A protein surface that mixes small nonpolar side chains with polar and charged ones poses a double problem. A binder must cover the greasy parts closely, yet offer a partner to each polar group it takes away from water. Here that surface, mostly helical with some adjoining loop, belongs to a DUF3240 domain-containing protein from Stenotrophomonas pictorum, and the binder is an antibody Fv. Every structure and every effect on binding described here is computed, not measured.

Target sequence: MMPRVRLCLTFPRSLEATISDVLIAAPGLPGFTLISVEGHGGDFVNASTAERVRGRMDQRVLWMLVDQEKHQQVLALLRATVVSNLVHWWLEPVLDGGQLA

Starting design: VH: QVQLVESGGGVVQPGRSLRLSCAASGFEFKYFGMHWVRQAPGKGLEWVAVINEEGDSTSYIESVKGRFTISRDNSKNTLYLQMNSLRVEDTAVYYCALKHPLFGPGVSNWGQGTLVTVSS VL: DVVMTQSPLSLAVTLGQPASISCRSTQSLLHSKGFSYLNWFQQRPGQSPRRLIYKASRRASGVPDRFSGSESGTDFTLKISRVEAEDVGLYYCMQGLQIPLTFGQGTKVEIK

This is the structural model for those sequences.
């Protein structure tokens, strides 16, 4: 059994459609989970007018459970279409998992 | 950033051969399929060939089948087009192009092109 | 093969005015995942093509928002809301659903 990891991404709302489109289009990838969150404590260089007025960033957290070797393919697909220093990623080890039924 | 640079174009007589190269950088080449697309002088775009990530599945337009061979060397990040039995109607700028799943079997990023002129 | 037909083939536009280019496919470009694989490319004079629109209406990264795409059945439209001098060049639609990939004939946009 290949070791599994949770691939996590954070990025601004403005990149949601593009990142989602890439992951949906890619063959052989598992599904992902997308969570809307508020970003605090960062700079506002790329913030919308509404974000500047509120003082917080509309951000997304995305995660997917993948075989460890697959995460490099996912990053390669994203990097070829998304050139941004606002997308952060990391891996988390997964001890065990599966479908309940 | 995706960078694609073609080379190997030139002037050749009909019936001769040329090999085009496309050097890829700024992305992990081995995860992507690749295309060749050509444009005859003053004319529109014409798809020529595609190769998958591993290099074991290829397809061509009918007019070049049996004469052109697309191939790749993932250790050198290089795409190739071997063009044999060249004809005057093969005269064109040849572009290599990235196949990204976002576009289905389609084309996303283009190189700068290399000119192939076939004339006696 | 899927035939792509563009109109007009040539378009002269006054700076700051809108431009509209049509593309028609001989068959549906709708993929089983619910997207139409219709692409628009721009080729400025002396340059290689660059992507503008994918999935008929999605703007590629770095493309100004004055460019938009729409679809109705097998008819597709590229619009430039306010033409600028840098928009001169050739515009191609391409179907990305099936091999062989096929392009429209191209539309030359120029400033009058």
């Amino acid at each position: 059994m290949m070791p599994r990891v949770r691939l996590c991404l954070t990025f601004p709302r403005s990149l949601e459609a593009t990142i989602s489109d890439v992951l949906i289009a890619a063959p052989g990838l598992p599904g992902f989970t997308l969570i809307s969150v508020e970003g605090h404590g960062g700079d506002f260089v790329n913030a919308s007018t509404a974000e500047r007025v509120r003082g917080r960033m509309d951000q997304r957290v995305l995660w997917m459970l993948v075989d460890q070797e697959k995460h490099q393919q996912v990053l390669a697909l994203l990097r070829a279409t998304v050139v941004s220093n606002l997308v952060h990623w990391w891996l988390e080890p997964v001890l065990d998992g599966g479908q309940l039924a | 950033q995706v960078q694609l640079v073609e080379s190997g174009g030139g002037v050749v007589q009909p019936g001769r051969s040329l090999r085009l190269s496309c050097a890829a950088s700024g992305f992990e080449f081995k995860y992507f399929g690749m295309h060749w697309v050509r444009q005859a002088p003053g004319k529109g775009l014409e798809w020529v060939a595609v190769i998958n990530e591993e290099g074991d599945s290829t397809s061509y337009i009918e007019s070049v089948k049996g004469r052109f061979t697309i191939s790749r060397d993932n250790s050198k990040n290089t795409l190739y087009l071997q063009m044999n039995s060249l004809r005057v109607e093969d005269t064109a700028v040849y572009y290599c192009a990235l196949k990204h799943p976002l576009f289905g079997p389609g084309v996303s990023n283009w190189g700068q092109g290399t000119l192939v002129t076939v004339s006696s | 093969d899927v035939v792509m037909t563009q109109s007009p083939l040539s378009l002269a536009v006054t700076l700051g005015q809108p431009a509209s280019i049509s593309c028609r496919s001989t068959q549906s470009l709708l993929h089983s995942k619910g997207f139409s694989y219709l692409n628009w490319f721009q080729q400025r004079p002396g340059q290689s093509p660059r992507r503008l629109i994918y999935k008929a209406s999605r703007r590629a990264s770095g493309v100004p928002d004055r460019f938009s795409g729409s679809e109705s059945g097998t008819d597709f439209t590229l619009k430039i809301s306010r033409v600028e001098a840098e928009d001169v060049g050739l515009y191609y639609c391409m179907q990305g659903l099936q091999i062989p990939l096929t392009f429209g004939q191209g539309t030359k946009v120029e400033i009058k």

Numbering runs sequentially along each chain, and binder residues are called heavy or light. At the start, the heavy chain lies against the target's Val22, Ala76, Leu77, Ala80 and their neighbours, while the light chain gathers polar groups around target Asp21. Each variant is made from the running best, initially the starting design.

The first variant swaps light Lys33 to Arg and light Tyr54 to Trp. The lysine hydrogen-bonds to the backbone of target Ile24, and the tyrosine to target Asp21. Against the running best, the pair likely loses on binding. No reliable pose emerges. Both replacements can donate hydrogen bonds, but their larger groups may misplace the donors, and either could be responsible.

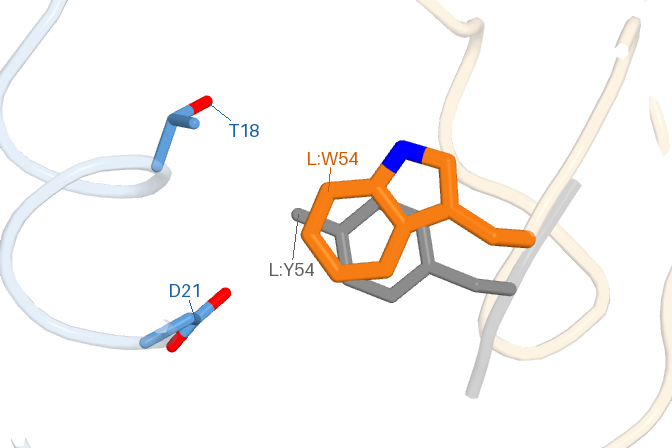
Light Tyr54 to Trp beside target Thr18 and Asp21, with the old side chain gray, the new one orange and target residues blue. The close-ups each come from a single predicted structure, whose polar contacts are dashed; the text follows the consensus of the predictions, so the two can differ.

Light Tyr54 to Trp is next combined with heavy Phe32 to Trp and heavy Pro101 to Ala. The phenylalanine rests on target Ala76, Leu77 and Ala80, and the proline on target Pro27 and Leu77. This variant confers greatly diminished predicted binding, and its placement is uncertain. Enlarging two rings while removing a rigid one may spoil the fit in several places.

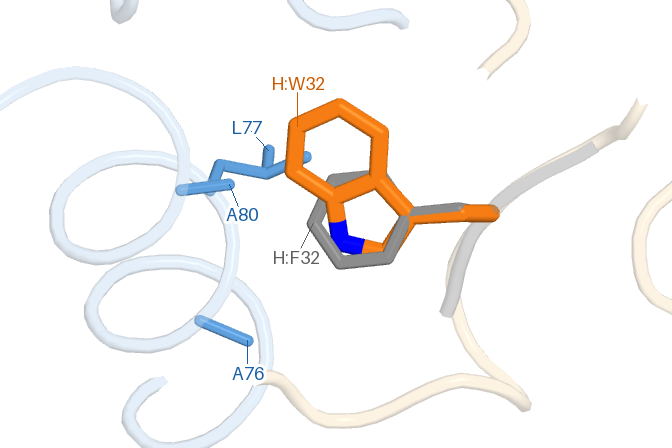
Heavy Phe32 to Trp, laid onto the earlier design's pose, with target Ala76, Leu77 and Ala80.

Heavy Leu102, which sits against target Asp21 and Val22, is changed alone to Ile. Our model estimates that the swap diminishes binding. It cannot dock the variant with confidence. Since the two residues are isomers, shape is the likely cause: isoleucine branches nearer the backbone, which may crowd the loop or shorten its reach.

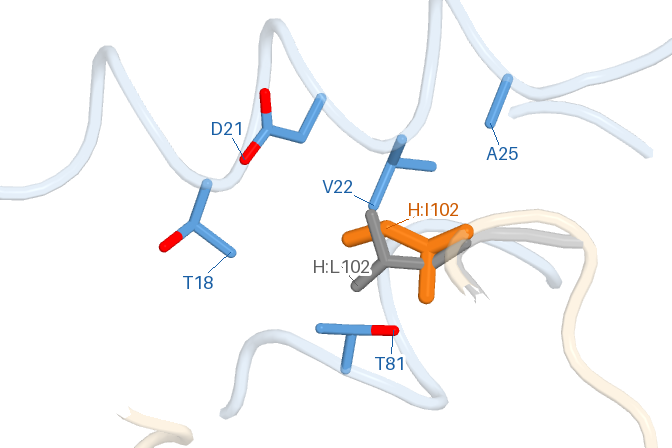
Heavy Leu102 to Ile among target Thr18, Asp21, Val22, Ala25 and Thr81.

Light Lys33 to Phe replaces the hydrogen-bond donor facing the backbone of target Ile24. The predicted direction for binding is steeply downward, with no dependable pose. A phenyl ring cannot supply that bond, and its rigid bulk may fit poorly where a flexible chain lay.

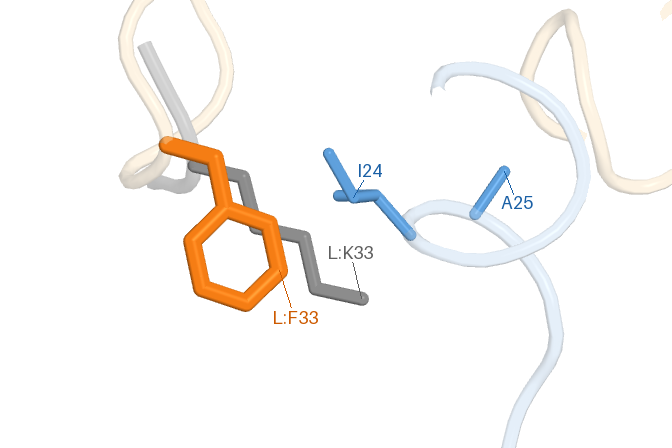
Light Lys33 to Phe, overlaid on the earlier design's pose, near target Ile24 and Ala25.

Another variant joins heavy Tyr31 to Gln, heavy Phe32 to Gly and light Arg58 to Tyr. The tyrosine lies on target Gln72, Gln73 and Ala76, the phenylalanine covers the adjacent nonpolar patch, and the arginine forms a salt bridge with target Asp21. The binder's modelled hold loosens greatly. The complex has no trustworthy arrangement, plausibly because two packing rings and a charge pair disappear together.

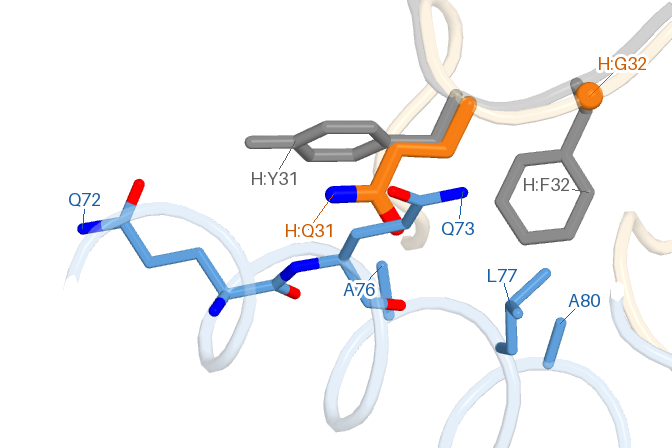
Heavy Tyr31 to Gln and Phe32 to Gly, laid onto the earlier design's pose, with target Gln72, Gln73, Ala76, Leu77 and Ala80.

Heavy Tyr31 to Asn changes only the residue lying on target Gln72, Gln73 and Ala76. What this is expected to do to binding is reduce it sharply. The pose is again unresolved. An amide might seem a natural partner for glutamines, but short asparagine probably cannot replace the broad face of a ring.

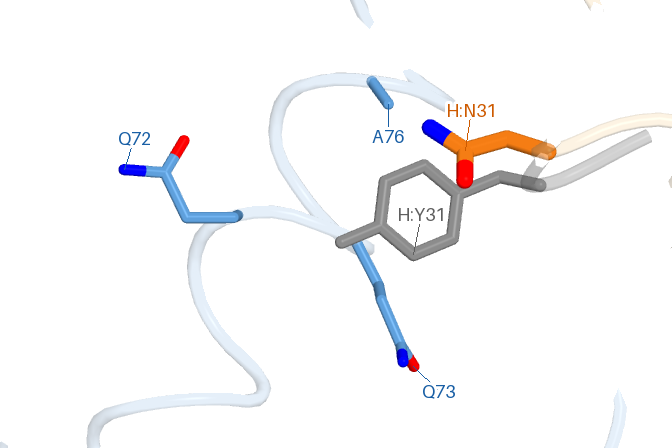
Heavy Tyr31 to Asn beside target Gln72, Gln73 and Ala76.

Light Arg58 to Asn removes a positive charge paired with target Asp21. Against the running best, it likely ties on binding. The asparagine only grazes the aspartate. This salt bridge appears dispensable, perhaps because light Lys55 also pairs with the same carboxylate. The starting design remains the running best.

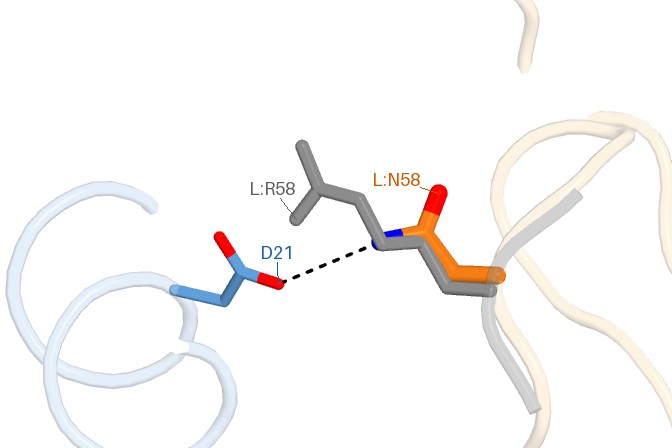
Light Arg58 to Asn with target Asp21.

Light Ala60 to Leu and light Leu101 to Val alter two residues with no lasting contact with the target. Together they confer improved predicted binding. The new leucine brushes target Thr81, while the valine stays out of contact. Elsewhere, heavy Pro101 gains packing on target Ala25 and Ala26, and light Arg51 hydrogen-bonds to the backbone of target Ala80. The binder may be seating more closely, though neither swap can be credited alone. Both are carried forward.

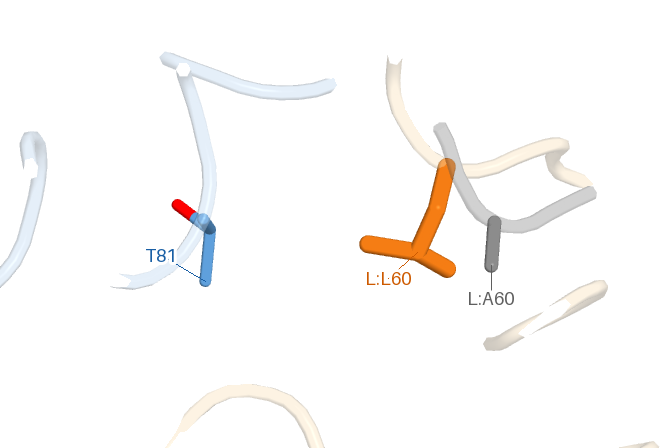
Light Ala60 to Leu near target Thr81.

The next swaps are heavy Leu98 to Ile, heavy His100 to Phe and light Lys55 to Tyr. The leucine skims target Ala80, and the lysine pairs with target Asp21. The histidine packs against target Val22 and Thr81 and hydrogen-bonds to the backbone of target Leu77. Our model estimates that the set greatly diminishes binding, and it finds no convincing pose. Phenylalanine lacks histidine's ring nitrogens and tyrosine lacks lysine's charge, so two polar anchors may be lost at once.

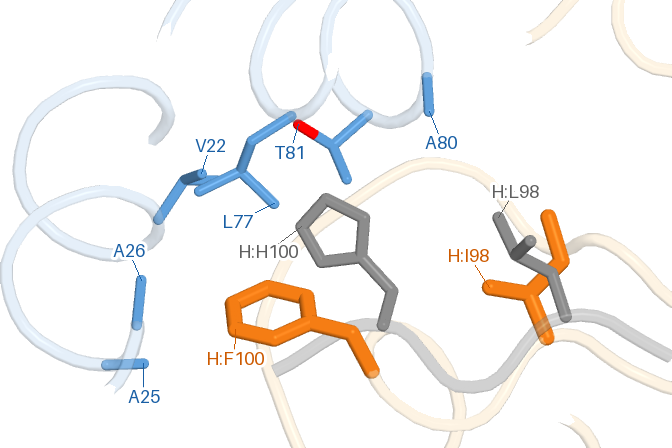
Heavy His100 to Phe and Leu98 to Ile with target Val22, Ala25, Ala26, Leu77, Ala80 and Thr81.

Heavy Pro105 to Val changes a residue in the third heavy-chain binding loop that makes no steady contact with the target. The computed direction for binding is upward. Valine makes no such contact either, so contacts do not explain the gain, though freeing the backbone from proline's ring may help the loop settle. The swap joins the running best.

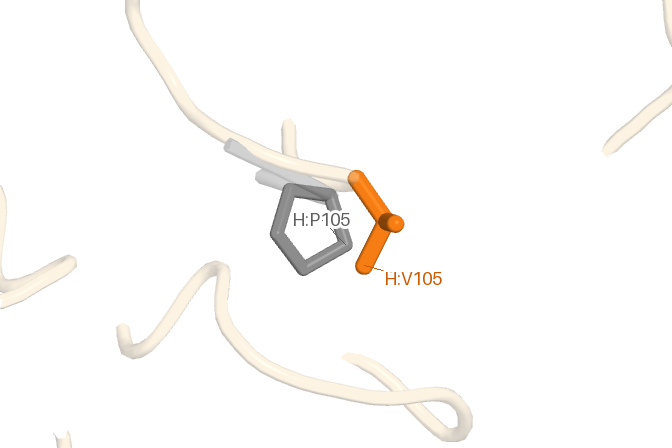
Heavy Pro105 to Val, with no target residue near enough to draw.

Heavy Phe29 to Ile, Ser57 to Asp and Lys99 to Arg change one residue in each heavy-chain binding loop, none in sustained contact with the target. The predicted hold on the target tightens. The replacements also stay clear of it, and heavy Gln1 loses its packing on target Val83. Any benefit is presumably indirect and cannot be assigned to one swap. All three are kept.

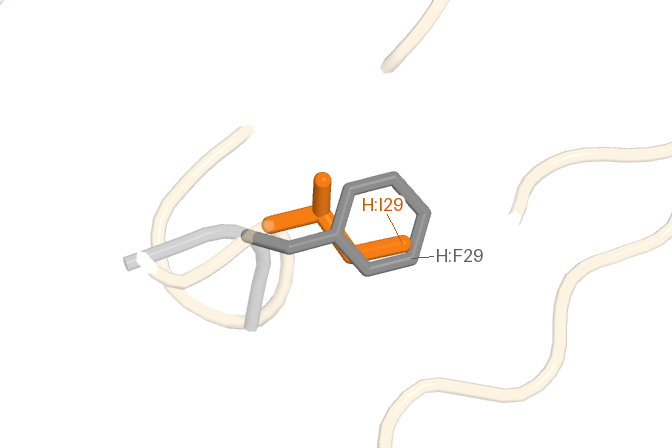
Heavy Phe29 to Ile, with no target residue close enough to show.

Light Ser61 to Gly removes a side chain that lightly touches target Thr81 and Val83. Its expected effect on binding is essentially nothing. The faint contacts vanish, suggesting that they contribute little, and the running best keeps its serine.

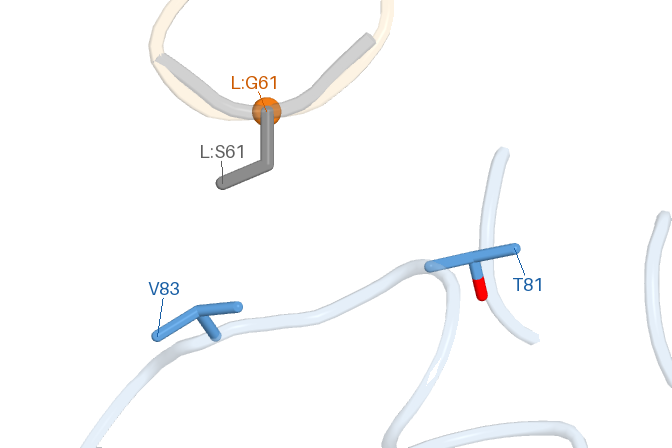
Light Ser61 to Gly near target Thr81 and Val83.

Heavy Tyr31 to Leu is tried with heavy Leu98 to Ser and heavy Pro101 to Val. The tyrosine covers target Gln72, Gln73 and Ala76, the leucine grazes target Ala80, and the proline meets target Ala25, Ala26, Pro27 and Leu77. Against the running best, the variant likely loses heavily on binding. Its position on the target is uncertain. Leucine and valine are nonpolar but may not reproduce the shapes of the rings they replace, and the serine could also contribute.

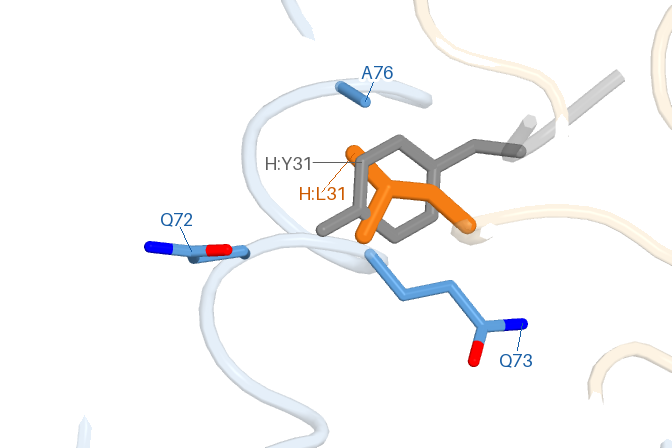
Heavy Tyr31 to Leu beside target Gln72, Gln73 and Ala76.

Heavy Tyr31 to Phe and heavy Leu98 to Pro revisit two of those positions, alongside light Tyr54 to Arg. In the running best, light Tyr54 packs on target Asp21 and hydrogen-bonds to both it and target Thr18. The combination confers much diminished predicted binding.

Locally, little looks amiss: the phenylalanine keeps the old ring's contacts, and the arginine keeps the bond to Thr18 while forming a salt bridge with Asp21. However, the new proline loses touch with target Ala80, and heavy Pro101 leaves target Pro27. Heavy His100 gives up its packing and backbone bond at target Leu77, shifting toward target Ala80 and Thr81, while heavy Val2 picks up target Arg79. Proline at heavy 98 may distort the loop that follows it, outweighing the new contacts.

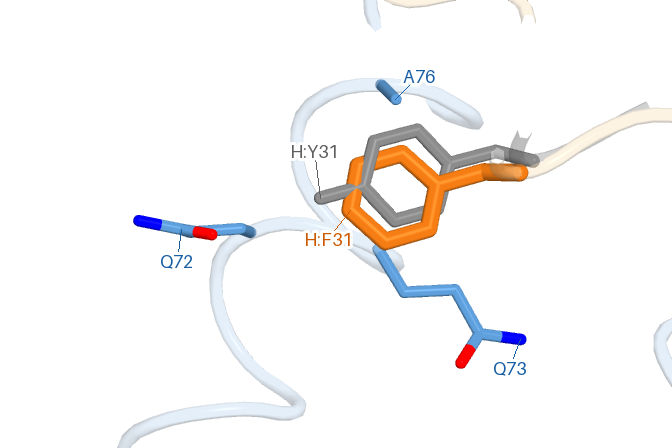
Heavy Tyr31 to Phe with target Gln72, Gln73 and Ala76.

Heavy Tyr31 to Phe is then made alone, removing just the hydroxyl from the ring on target Gln72, Gln73 and Ala76. Our model estimates that binding hardly changes. The same packing persists, so the ring seems to be what counts, and the preceding loss probably stems from the other swaps. The running best retains tyrosine.

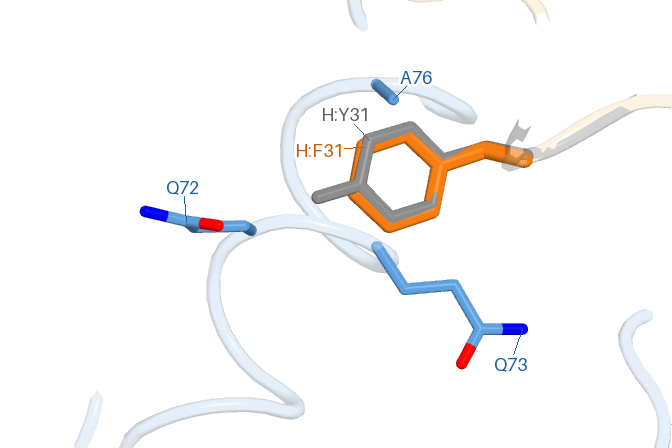
The single swap of heavy Tyr31 to Phe, facing target Gln72, Gln73 and Ala76.

Light Tyr54 to Gln is paired with light Arg59 to Lys. The tyrosine bonds to target Thr18 and Asp21, and the arginine just reaches Thr18. The predicted direction for binding is downward. Glutamine preserves the hydrogen bond to Asp21 but neither the packing nor the bond to Thr18, and lysine makes no steady contact. The thinner coverage of this helix may explain the loss.

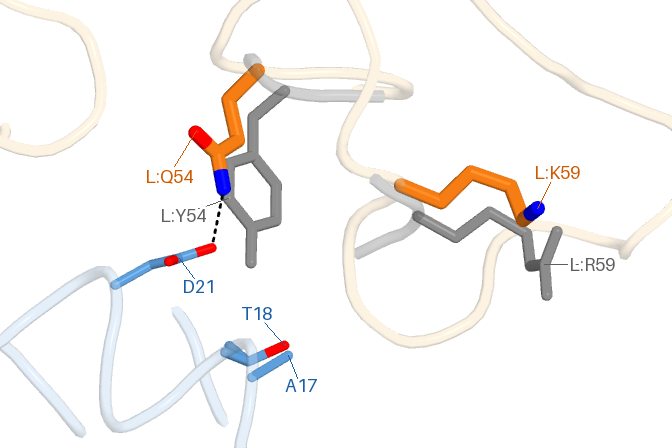
Light Tyr54 to Gln and Arg59 to Lys near target Ala17, Thr18 and Asp21.

Heavy Leu98 to Val and light Tyr54 to His shorten the side chain grazing target Ala80 and the one bonding to target Thr18 and Asp21. The modelled hold loosens. Valine falls out of contact, while histidine packs on Asp21 but makes neither hydrogen bond. Its smaller ring may lack the reach, although the valine could share the blame.

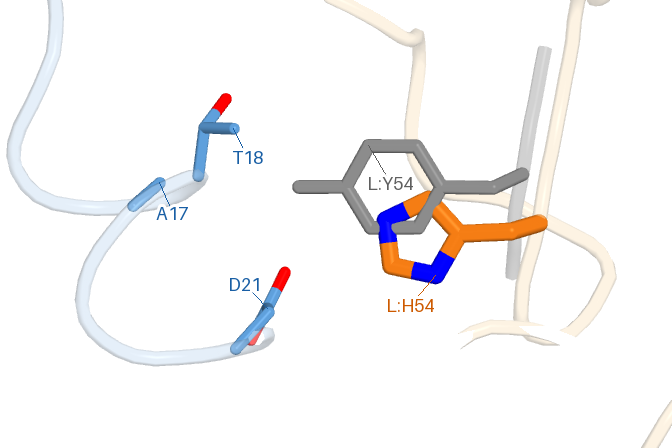
Light Tyr54 to His near target Ala17, Thr18 and Asp21.

The best design overall carries light Ala60 to Leu and Leu101 to Val, together with heavy Phe29 to Ile, Ser57 to Asp, Lys99 to Arg and Pro105 to Val. It is predicted to bind far better than the start, with a confidently modelled interface.

Final design: VH: QVQLVESGGGVVQPGRSLRLSCAASGFEIKYFGMHWVRQAPGKGLEWVAVINEEGDDTSYIESVKGRFTISRDNSKNTLYLQMNSLRVEDTAVYYCALRHPLFGVGVSNWGQGTLVTVSS VL: DVVMTQSPLSLAVTLGQPASISCRSTQSLLHSKGFSYLNWFQQRPGQSPRRLIYKASRRLSGVPDRFSGSESGTDFTLKISRVEAEDVGLYYCMQGLQIPVTFGQGTKVEIK

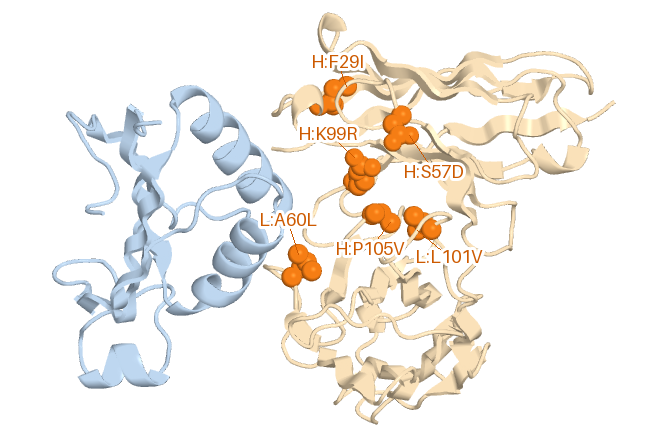
The whole final complex, with the target pale blue, the binder pale orange and the side chains that differ from the start as orange spheres.

For this target, the predictions favor preserving the central contacts and refining the residues around them, since every retained swap lies at the margin or off the interface. Heavy 31 needs an aromatic ring, Tyr or Phe, against target Gln72, Gln73 and Ala76. Heavy 102 prefers Leu to Ile beside target Asp21, Val22 and Thr81. Heavy Phe32, His100 and Pro101 surround target Leu77 with close-fitting rings, the histidine adding a backbone hydrogen bond. They are worth keeping, although each was changed only alongside other swaps.

The same caveat applies around target Asp21, where the predictions favor light Tyr54, whose hydroxyl also reaches target Thr18, and a positive charge at light 55. The charge at light 58 appears optional. Light Arg51 and heavy Asn109 supply hydrogen bonds to the backbone of target Ala80. The predictions argue against Asn at heavy 31 and against Phe at light 33, even though light Lys33 is not among the final design's main contacts. More tentatively, they warn against replacing heavy Leu98 or trading a fitted ring for a side chain that matches only its polarity or greasiness.